# An antibody interface on a Bacteroidota HMA domain

## The target surface

The surface we are looking at runs from the N-terminal strand of a small domain, across its sheet, and onto the side of a helix, with acidic loops along the border. It belongs to an HMA domain-containing protein from Bacteroidota, and our binder is an antibody Fv. Every structure and every effect on binding here comes from a model, so please take none of it as an experimental finding.

The target sequence: MTPIIEIFQTNVDSESIAQTILTEINNLFPELVVNFDLEDCDRILRLVTPSYDFVPKVSAILVDSGYQCEVLPDDISY

The starting design: VH: EVQLVQSGAEVKKPGASVKVSCKASGYTFTEDSMYWVRQAPGQGLEWIGEIVPYNGYTNFNEKFKSRATLTVDTSTSTAYLELSSLRSEDTAVYYCARGFYFEYWGQGTLVTVSS VL: DIQMTQSPSSLSASVGDRVTITCKASQNVYNYLAWFQQKPGKAPKGLIYSATTLESGVPSRFSGSGSGTDFTLTISSLQPEDFATYYCQQDRNLPITFGQGTKVEIK

This is the structural model for those sequences.
């Protein structure tokens, strides 16, 4: 299975918060490659994952910490 | 303003290695990812791989994985591509790029491999 | 690997012409599709990301359409500075892959 790229819109707006979140993700899921682009107006998080199963787990980390996290740009609506 | 400035052109023999540098300025180097892309003369674009500067995690095109090394030096805001066991088909312009949508590109580094 | 196939490989056109370039992915890439412009001796320049969204500073004569496997770049009225090679790129799956390019030449 080839790795998948997912892009999330977030409202994370500080580098220190972003680094905390990245550390949590890396500790829980060391197989994932993640980083933020906070200069982008959508405060995007890029995820490279071996499985779609990790997508909701990553978004839950942000949401449980009090931040918005929404898959972007996605045309999967059915 | 975001700038990516790459090292100068290289001429190498088959079997040698090359290390291309990409010095970044005008943004927070630890954010985003740094990509490496090459273009053989008269050919299209080929993604080599990517590196996340804050932890050094990488993803590679499997074609290059055994021969390519990506590193960063956060103290100098510089990314490096090293490609070993060079062959004549590795002759190309090598680009660094940043931004999740490849918004910013270096000027390119011509690597010529000839016997 | 996801193969990205552009059509045509080259075309000749006059200033003011409407130019259409297509890109077909070998599997569903959703809207994870970008278009780049490259002039000789220069690095590529981003035009469109997410299939339809113009990059900042890109003239409105450029537009993108499509989703899934079939995508189109349109230049509504070709200008002298638009003679270049155009590439599509998918970034849904690793490895990130590019189309072979479409060279737009002056007629």
């Amino acid at each position: 299975m080839t790795p998948i790229i997912e892009i999330f819109q977030t409202n994370v707006d500080s580098e220190s918060i972003a680094q905390t979140i990245l550390t949590e993700i890396n500790n829980l899921f060391p197989e994932l490659v993640v980083n933020f682009d906070l200069e982008d107006c959508d405060r995007i998080l890029r995820l490279v994952t071996p499985s779609y199963d990790f997508v909701p787990k990553v978004s839950a980390i942000l949401v449980d910490s009090g931040y918005q996290c929404e898959v972007l740009p996605d045309d999967i609506s059915y | 303003e975001v700038q990516l400035v790459q090292s100068g052109a290289e001429v190498k023999k088959p079997g040698a290695s090359v290390k291309v540098s990409c010095k970044a300025s005008g943004y927070t180097f630890t954010e985003d990812s740094m990509y490496w892309v090459r273009q053989a003369p008269g050919q299209g674009l080929e993604w080599i791989g990517e590196i996340v500067p804050y932890n050094g995690y990488t993803n590679f095109n499997e074609k290059f994985k055994s021969r390519a090394t990506l590193t960063v030096d956060t103290s100098t805001s510089t990314a490096y591509l090293e490609l070993s066991s060079l062959r004549s088909e590795d002759t190309a312009v090598y680009y660094c790029a940043r931004g999740f949508y490849f918004e910013y590109w270096g000027q390119g580094t011509l690597v010529t491999v000839s016997s | 690997d996801i193969q990205m196939t552009q059509s045509p490989s080259s075309l000749s056109a006059s200033v003011g012409d409407r130019v259409t370039i297509t890109c077909k992915a070998s599997q569903n890439v959703y809207n994870y599709l970008a278009w780049f412009q490259q002039k000789p001796g220069k690095a590529p320049k981003g035009l469109i990301y997410s299939a339809t969204t113009l990059e900042s500073g890109v003239p409105s004569r450029f537009s993108g359409s499509g989703s899934g496997t079939d995508f189109t770049l349109t230049i509504s009225s070709l200008q002298p500075e638009d003679f270049a090679t155009y590439y599509c790129q998918q970034d849904r799956n690793l490895p990130i892959t590019f189309g072979q390019g479409t060279k737009v030449e002056i007629k």

Binder residues carry H: for the heavy chain or L: for the light chain, and residues without a prefix belong to the target. Numbering is sequential along each chain and follows no antibody scheme.

At the start, CDR-L3 lies along the target from Thr2 to Glu6. The heavy chain covers the strand from Val33 to Asp37, reaches Arg46 in the sheet, and touches the helix at Glu15, Leu22 and Asn26. Each trial mutates the best design so far and is compared with it.

## CDR-H3 and the light-chain loops

Trial 1 combines H:Phe100Trp with L:Tyr30Gly, and the pair is predicted to improve binding. In CDR-H3, the phenylalanine rests against Asn35, Phe36, Asp37, Ile44 and Arg46. Tryptophan keeps Asp37 and Ile44, trades the others for Ile7, Asp40 and Leu72, and forms hydrogen bonds to Asp40 and, through its backbone, to Asp37. A larger ring with a donor nitrogen plausibly suits this mix of greasy and acidic neighbours. In CDR-L1, glycine gives up the tyrosine's contact with Ile76 and only grazes Asp75. We cannot divide the credit, and both mutations go forward.

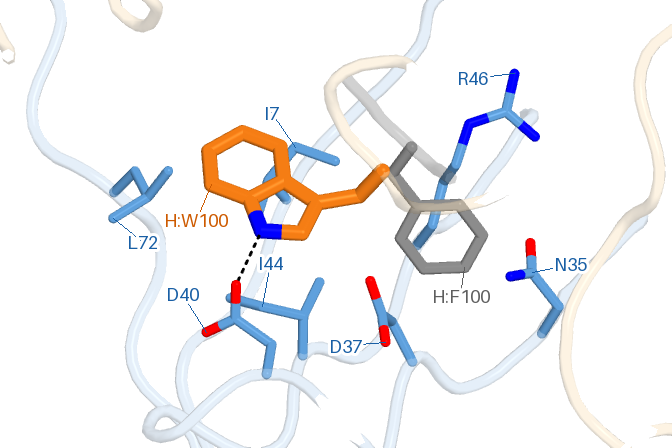
H:Phe100Trp among Ile7, Asp37, Asp40, Ile44 and Leu72, with the old side chain in gray, the new one in orange and target residues in blue. These views use one predicted model apiece and draw its polar contacts as dashes; some don't hold up in repeat predictions, and the text doesn't count them.

Trial 2 makes L:Asn93Phe in CDR-L3, and the result is superior by the score. Asparagine hydrogen-bonds to Thr2 and the backbone of Pro3, whereas phenylalanine lies against Thr2 and Ile4. Covering nonpolar surface seems to be worth more here than those polar bonds, which water can also supply. Across the interface, H:Tyr54 also gains contacts with Gln19 and Thr23. We keep the phenylalanine.

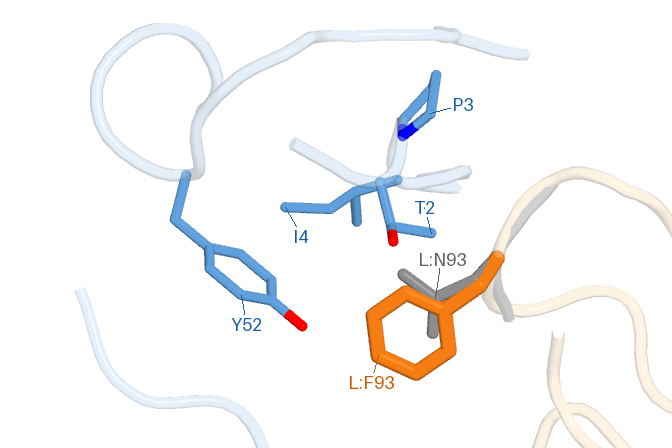
L:Asn93Phe beside Thr2, Pro3 and Ile4.

Next door, trial 3 tries L:Arg92Val, which is predicted to be severely damaging. The arginine forms a salt bridge with Glu6, hydrogen-bonds to Tyr52 and leans against it, and pairs its own backbone with that of Ile5. Valine has neither the reach nor the charge for the side-chain contacts. The model cannot place this variant with confidence, so we have no new contacts to read, but the arginine looks like an anchor. It stays.

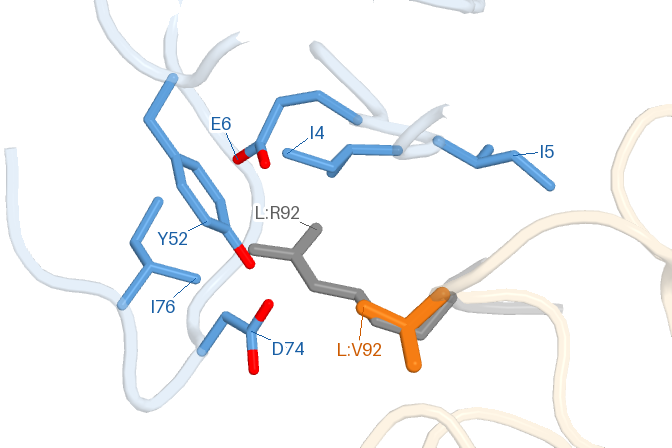
L:Arg92Val laid onto the earlier design's pose, near Ile5, Glu6 and Tyr52.

## The sheet and its margins

In trial 4, H:Tyr35Asp and H:Val52Asn together are predicted to impair binding greatly. The CDR-H1 tyrosine lies against Arg46 and hydrogen-bonds to it. You might expect aspartate to pair with that arginine, but it makes no consistent target contact, perhaps because it is too short. In CDR-H2, valine touches Asn35, while asparagine instead meets Val33 and bonds to Asn26 and the Leu32 backbone. CDR-H1 also loses contacts with Glu15 and Glu39, suggesting that the binder has shifted. Either mutation could be responsible, and neither is kept.

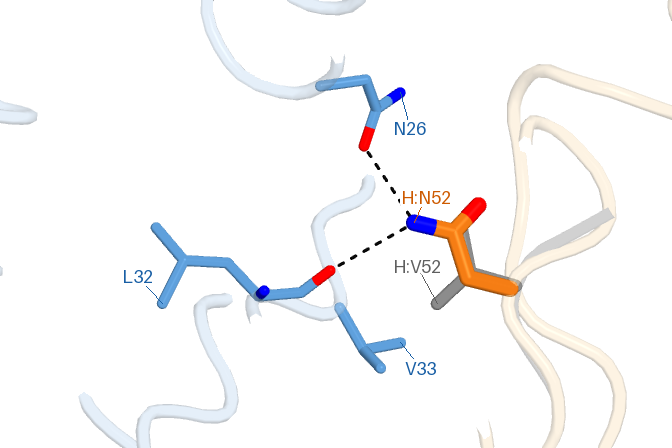
H:Val52Asn with Asn26, Leu32 and Val33, the old binder laid onto the new pose.

Trial 5 returns to CDR-L1 with L:Gly30Arg, and it is inferior by the score. Glycine has no lasting contact with the target, and arginine adds salt bridges to Glu6 and Asp74. That sounds attractive, but nearby L:Tyr32, while gaining a hydrogen bond to Glu6, loses its contact with Ile5 and its bond to the Ile7 backbone. One reading is that a long side chain here disturbs how the loop sits, and exposed salt bridges do not repay the cost. Glycine remains.

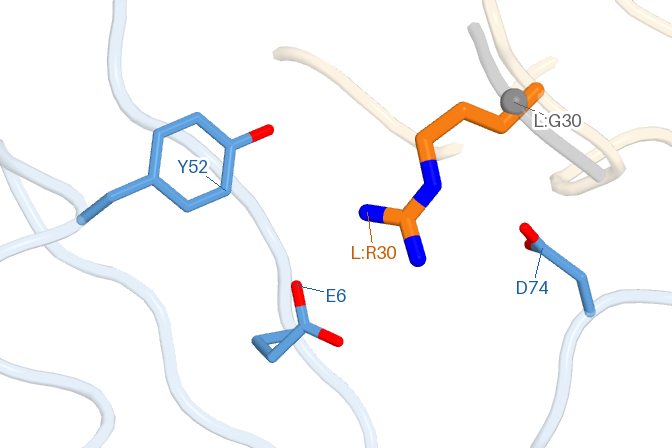
L:Gly30Arg near Glu6, Tyr52 and Asp74.

Trial 6 pairs H:Tyr54Phe with H:Glu103Ile, and the combination is predicted to be neutral. Without the hydroxyl, the CDR-H2 ring loses hydrogen bonds to Thr23 and the Gln19 backbone, yet still covers Gln19 and Leu22. In CDR-H3, isoleucine removes a negative charge from the vicinity of Asp37 and Asp40 and makes no regular contact of its own. The salt bridge from H:Arg98 to Asp37 also disappears. These changes may each be minor, or they may cancel. The best design so far stands.

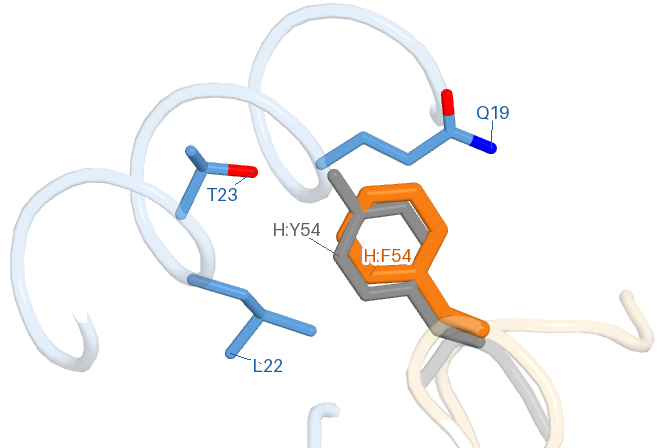
H:Tyr54Phe against Gln19, Leu22 and Thr23.

## Along the N-terminal strand

Trial 7 brings H:Thr28Ile and L:Leu94Gly, a pair predicted to be strongly deleterious. In CDR-H1, threonine touches Glu15 and hydrogen-bonds to Glu39, while isoleucine keeps Glu15, adds Leu38 and loses those bonds. In CDR-L3, leucine fills a hydrophobic patch made of Pro3, Ile5 and Val48. Glycine preserves only the backbone hydrogen bond with Pro3. Uncovering that patch is a likely cost, although this trial cannot separate it from the heavy-chain change. We drop both.

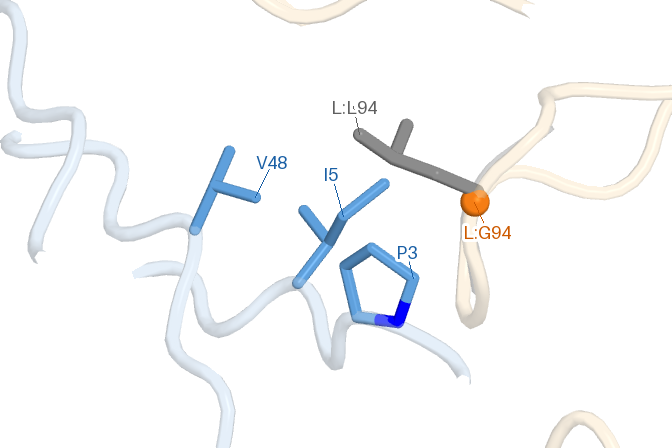
L:Leu94Gly at Pro3, Ile5 and Val48.

With L:Asp91Leu and L:Ile96Leu, trial 8 is predicted to impair binding. Position 91 of the light chain only brushes Ile5, whichever residue it holds. L:Ile96 sits against Ile5, but leucine, branching one carbon farther out, makes only glancing contact with Ile5 and Arg46. H:Trp100 also loses its packing against Asp37 and Asp40. Since these positions lie near the junction of the two chains, their shapes may help support CDR-H3. Neither mutation goes forward.

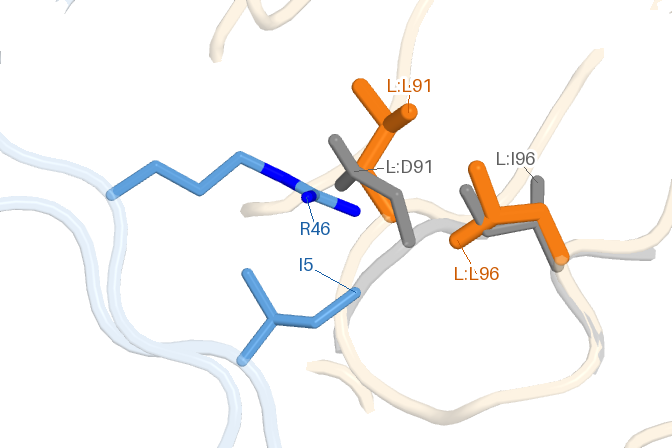
L:Ile96Leu and L:Asp91Leu near Ile5 and Arg46.

Trial 9 makes L:Leu94Met alone, and this is predicted to be deleterious. Methionine keeps the backbone bond with Pro3 and touches the same Pro3, Ile5 and Val48, so the contacts do not explain the result. Perhaps the compact, branched leucine fits more snugly than a flexible chain does. We retain leucine.

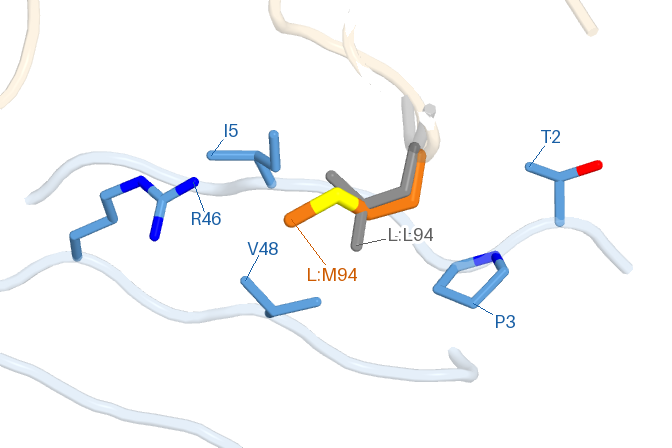
L:Leu94Met beside Pro3, Ile5 and Val48.

The mutation in trial 10 is L:Phe93Asp, and the design is inferior by the score. Phenylalanine covers Thr2 and Ile4, while aspartate reaches only Thr2 and adds negative charge beside an acidic target. Both small polar residues seen here, asparagine and aspartate, trail the aromatic ring, which suggests that covering Ile4 matters. Phenylalanine stays.

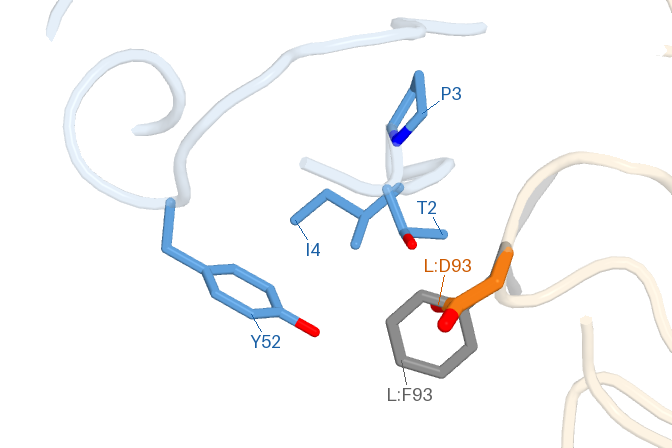
L:Phe93Asp next to Thr2, Pro3 and Ile4.

Trial 11 joins H:Gly26Ser to L:Leu94Tyr, and the predicted effect is very damaging. In CDR-H1, serine forms a hydrogen bond with Glu39, which glycine hardly reaches. Tyrosine still contacts Pro3, Ile5 and Val48 and adds a hydrogen bond to Arg46, but leucine's backbone pairing with Pro3 is gone. The ring may be too bulky to let the two backbones meet, though the serine could share the blame. We keep neither. Glycine, methionine and tyrosine at L:94 have each appeared in an inferior design, consistent with a site particular about size and shape.

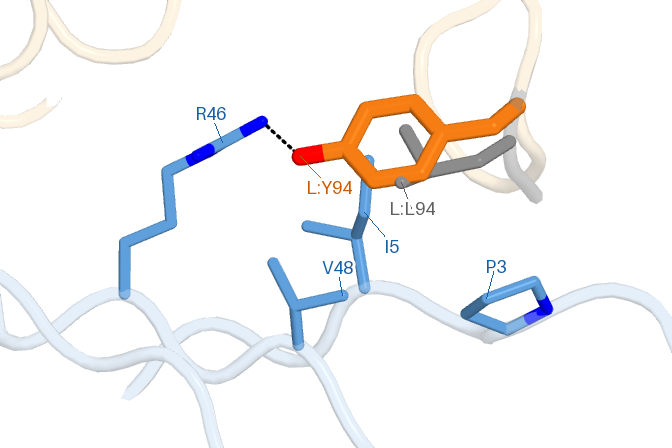
L:Leu94Tyr among Pro3, Ile5, Arg46 and Val48.

## From Arg46 to the helix

Trial 12 tests H:Tyr35Arg, and the model predicts impaired binding. The new arginine still lies against Arg46, but it loses the tyrosine's hydrogen bond and puts two positive charges together. H:Ser33 also loses its bond to Asn35. Repulsion may contribute, yet the design with aspartate here did not fare well either. What both replacements lack is a neutral ring that can cover Arg46 and bond to it. Tyrosine is retained.

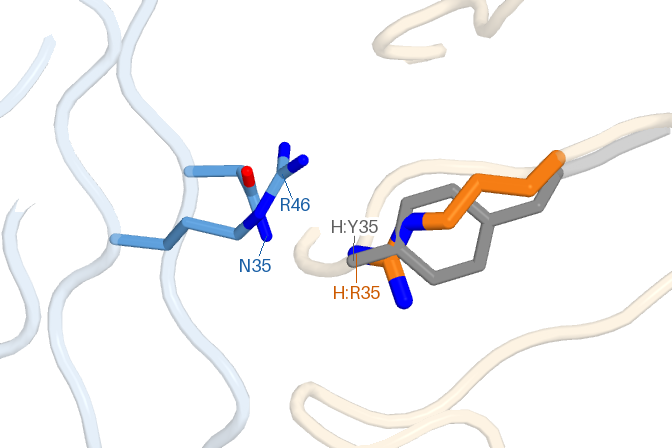
H:Tyr35Arg with Asn35 and Arg46.

In trial 13, H:Glu31Ile is predicted to be advantageous. This CDR-H1 glutamate lies along Glu15, Gln19 and Leu22 and hydrogen-bonds to Gln19, with its charge close to that of Glu15. Isoleucine settles among Ala18, Leu22, Phe36 and Leu38, and the backbone bond with Phe36 survives. We can infer two benefits: a repulsion is removed, and a hydrophobic groove between helix and strand is filled. H:Arg98 also gains a salt bridge to Glu39. This becomes the best design so far.

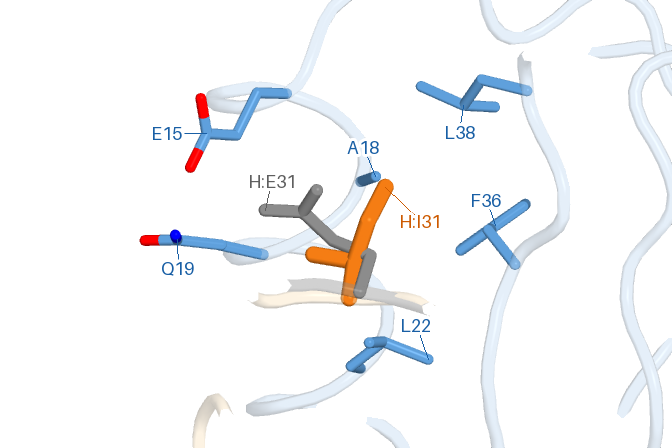
H:Glu31Ile with Glu15, Ala18, Leu22, Phe36 and Leu38.

Trial 14 combines H:Glu50Leu and H:Glu103Asp, and it is far inferior by the score. In CDR-H2, H:Glu50 forms a salt bridge with Arg46 that leucine cannot make. H:Glu103 sits near Asp37, and aspartate keeps the same charge on a shorter arm. The model finds no reliable arrangement for this complex. Since isoleucine at H:103 was tolerated in an earlier pair, the lost salt bridge is the stronger suspect, but it is not tested alone. Both glutamates stay.

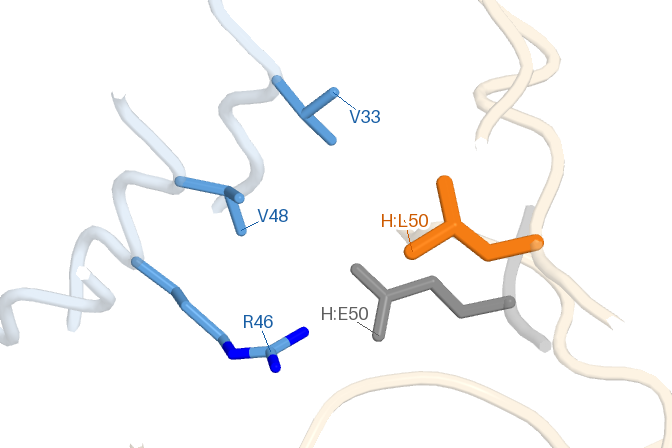
H:Glu50Leu near Val33, Arg46 and Val48.

For trial 15 we have H:Ile31Asn, which is predicted to be deleterious. Asparagine keeps the backbone bond with Phe36, hydrogen-bonds to Glu15 and touches Gln19 and Leu22, but it gives up isoleucine's packing on Ala18, Phe36 and Leu38. Because asparagine is uncharged and still falls short, isoleucine's advantage probably involves filling the groove as well as removing a charge. Isoleucine remains.

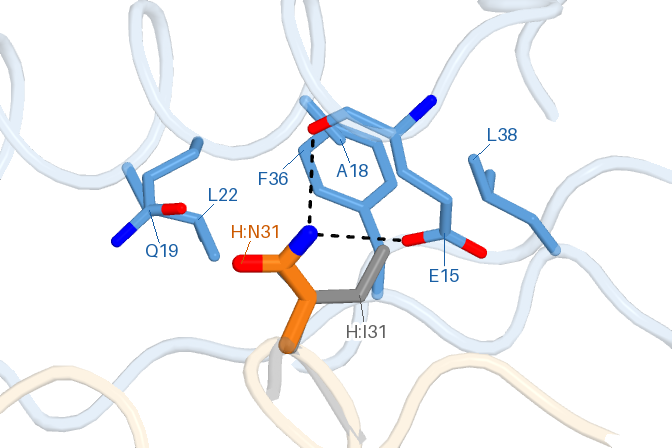
H:Ile31Asn with Glu15, Ala18, Gln19, Leu22, Phe36 and Leu38.

Trial 16 removes two hydroxyls through H:Ser33Ala and L:Tyr32Phe, and the pair is predicted to be tolerated, with no real change. In CDR-H1, alanine still touches Asn35 but lacks serine's hydrogen bond to it. In CDR-L1, phenylalanine stays on Ile5 and Ile7, exchanges Glu6 for Asp74, and loses the bond to the Ile7 backbone. The preserved packing may be what counts most. With no gain, neither mutation is adopted.

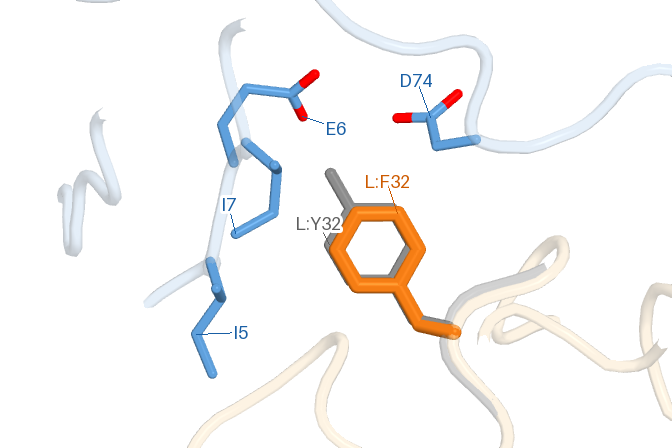
L:Tyr32Phe beside Ile5, Glu6, Ile7 and Asp74.

## The complex as a whole

The best design overall comes from trial 13 and carries H:Glu31Ile, H:Phe100Trp, L:Tyr30Gly and L:Asn93Phe. It is far superior to the starting design by the score, and its interface is predicted with confidence.

Its sequence: VH: EVQLVQSGAEVKKPGASVKVSCKASGYTFTIDSMYWVRQAPGQGLEWIGEIVPYNGYTNFNEKFKSRATLTVDTSTSTAYLELSSLRSEDTAVYYCARGWYFEYWGQGTLVTVSS VL: DIQMTQSPSSLSASVGDRVTITCKASQNVGNYLAWFQQKPGKAPKGLIYSATTLESGVPSRFSGSGSGTDFTLTISSLQPEDFATYYCQQDRFLPITFGQGTKVEIK

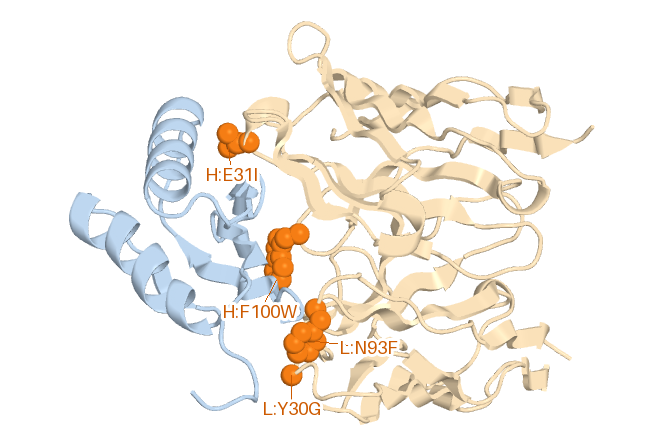
The whole final complex, with the target in pale blue, the binder in pale orange and the side chains that differ from the start as orange spheres.

## What this target wants

Along the N-terminal strand, the predictions favor arginine at L:92 for Glu6 and Tyr52, an aromatic ring at L:93 over Ile4, and leucine at L:94 on Pro3, Ile5 and Val48, with the backbone pairing intact. At the helix, they favor a hydrophobic residue such as isoleucine at H:31.

On the sheet, they favor tyrosine at H:35 and, on evidence from paired mutations, glutamate at H:50, both serving Arg46. Tryptophan at H:100 and glycine at L:30 are supported as a pair. The hydroxyls of H:Ser33, H:Tyr54 and L:Tyr32 appear less important, though each was removed only alongside another change.

The predictions argue against small polar or acidic residues at H:31 and L:93, a charge at H:35, and arginine at L:30. Above all, they discourage trading close nonpolar packing for extra hydrogen bonds or salt bridges, even on a target this acidic.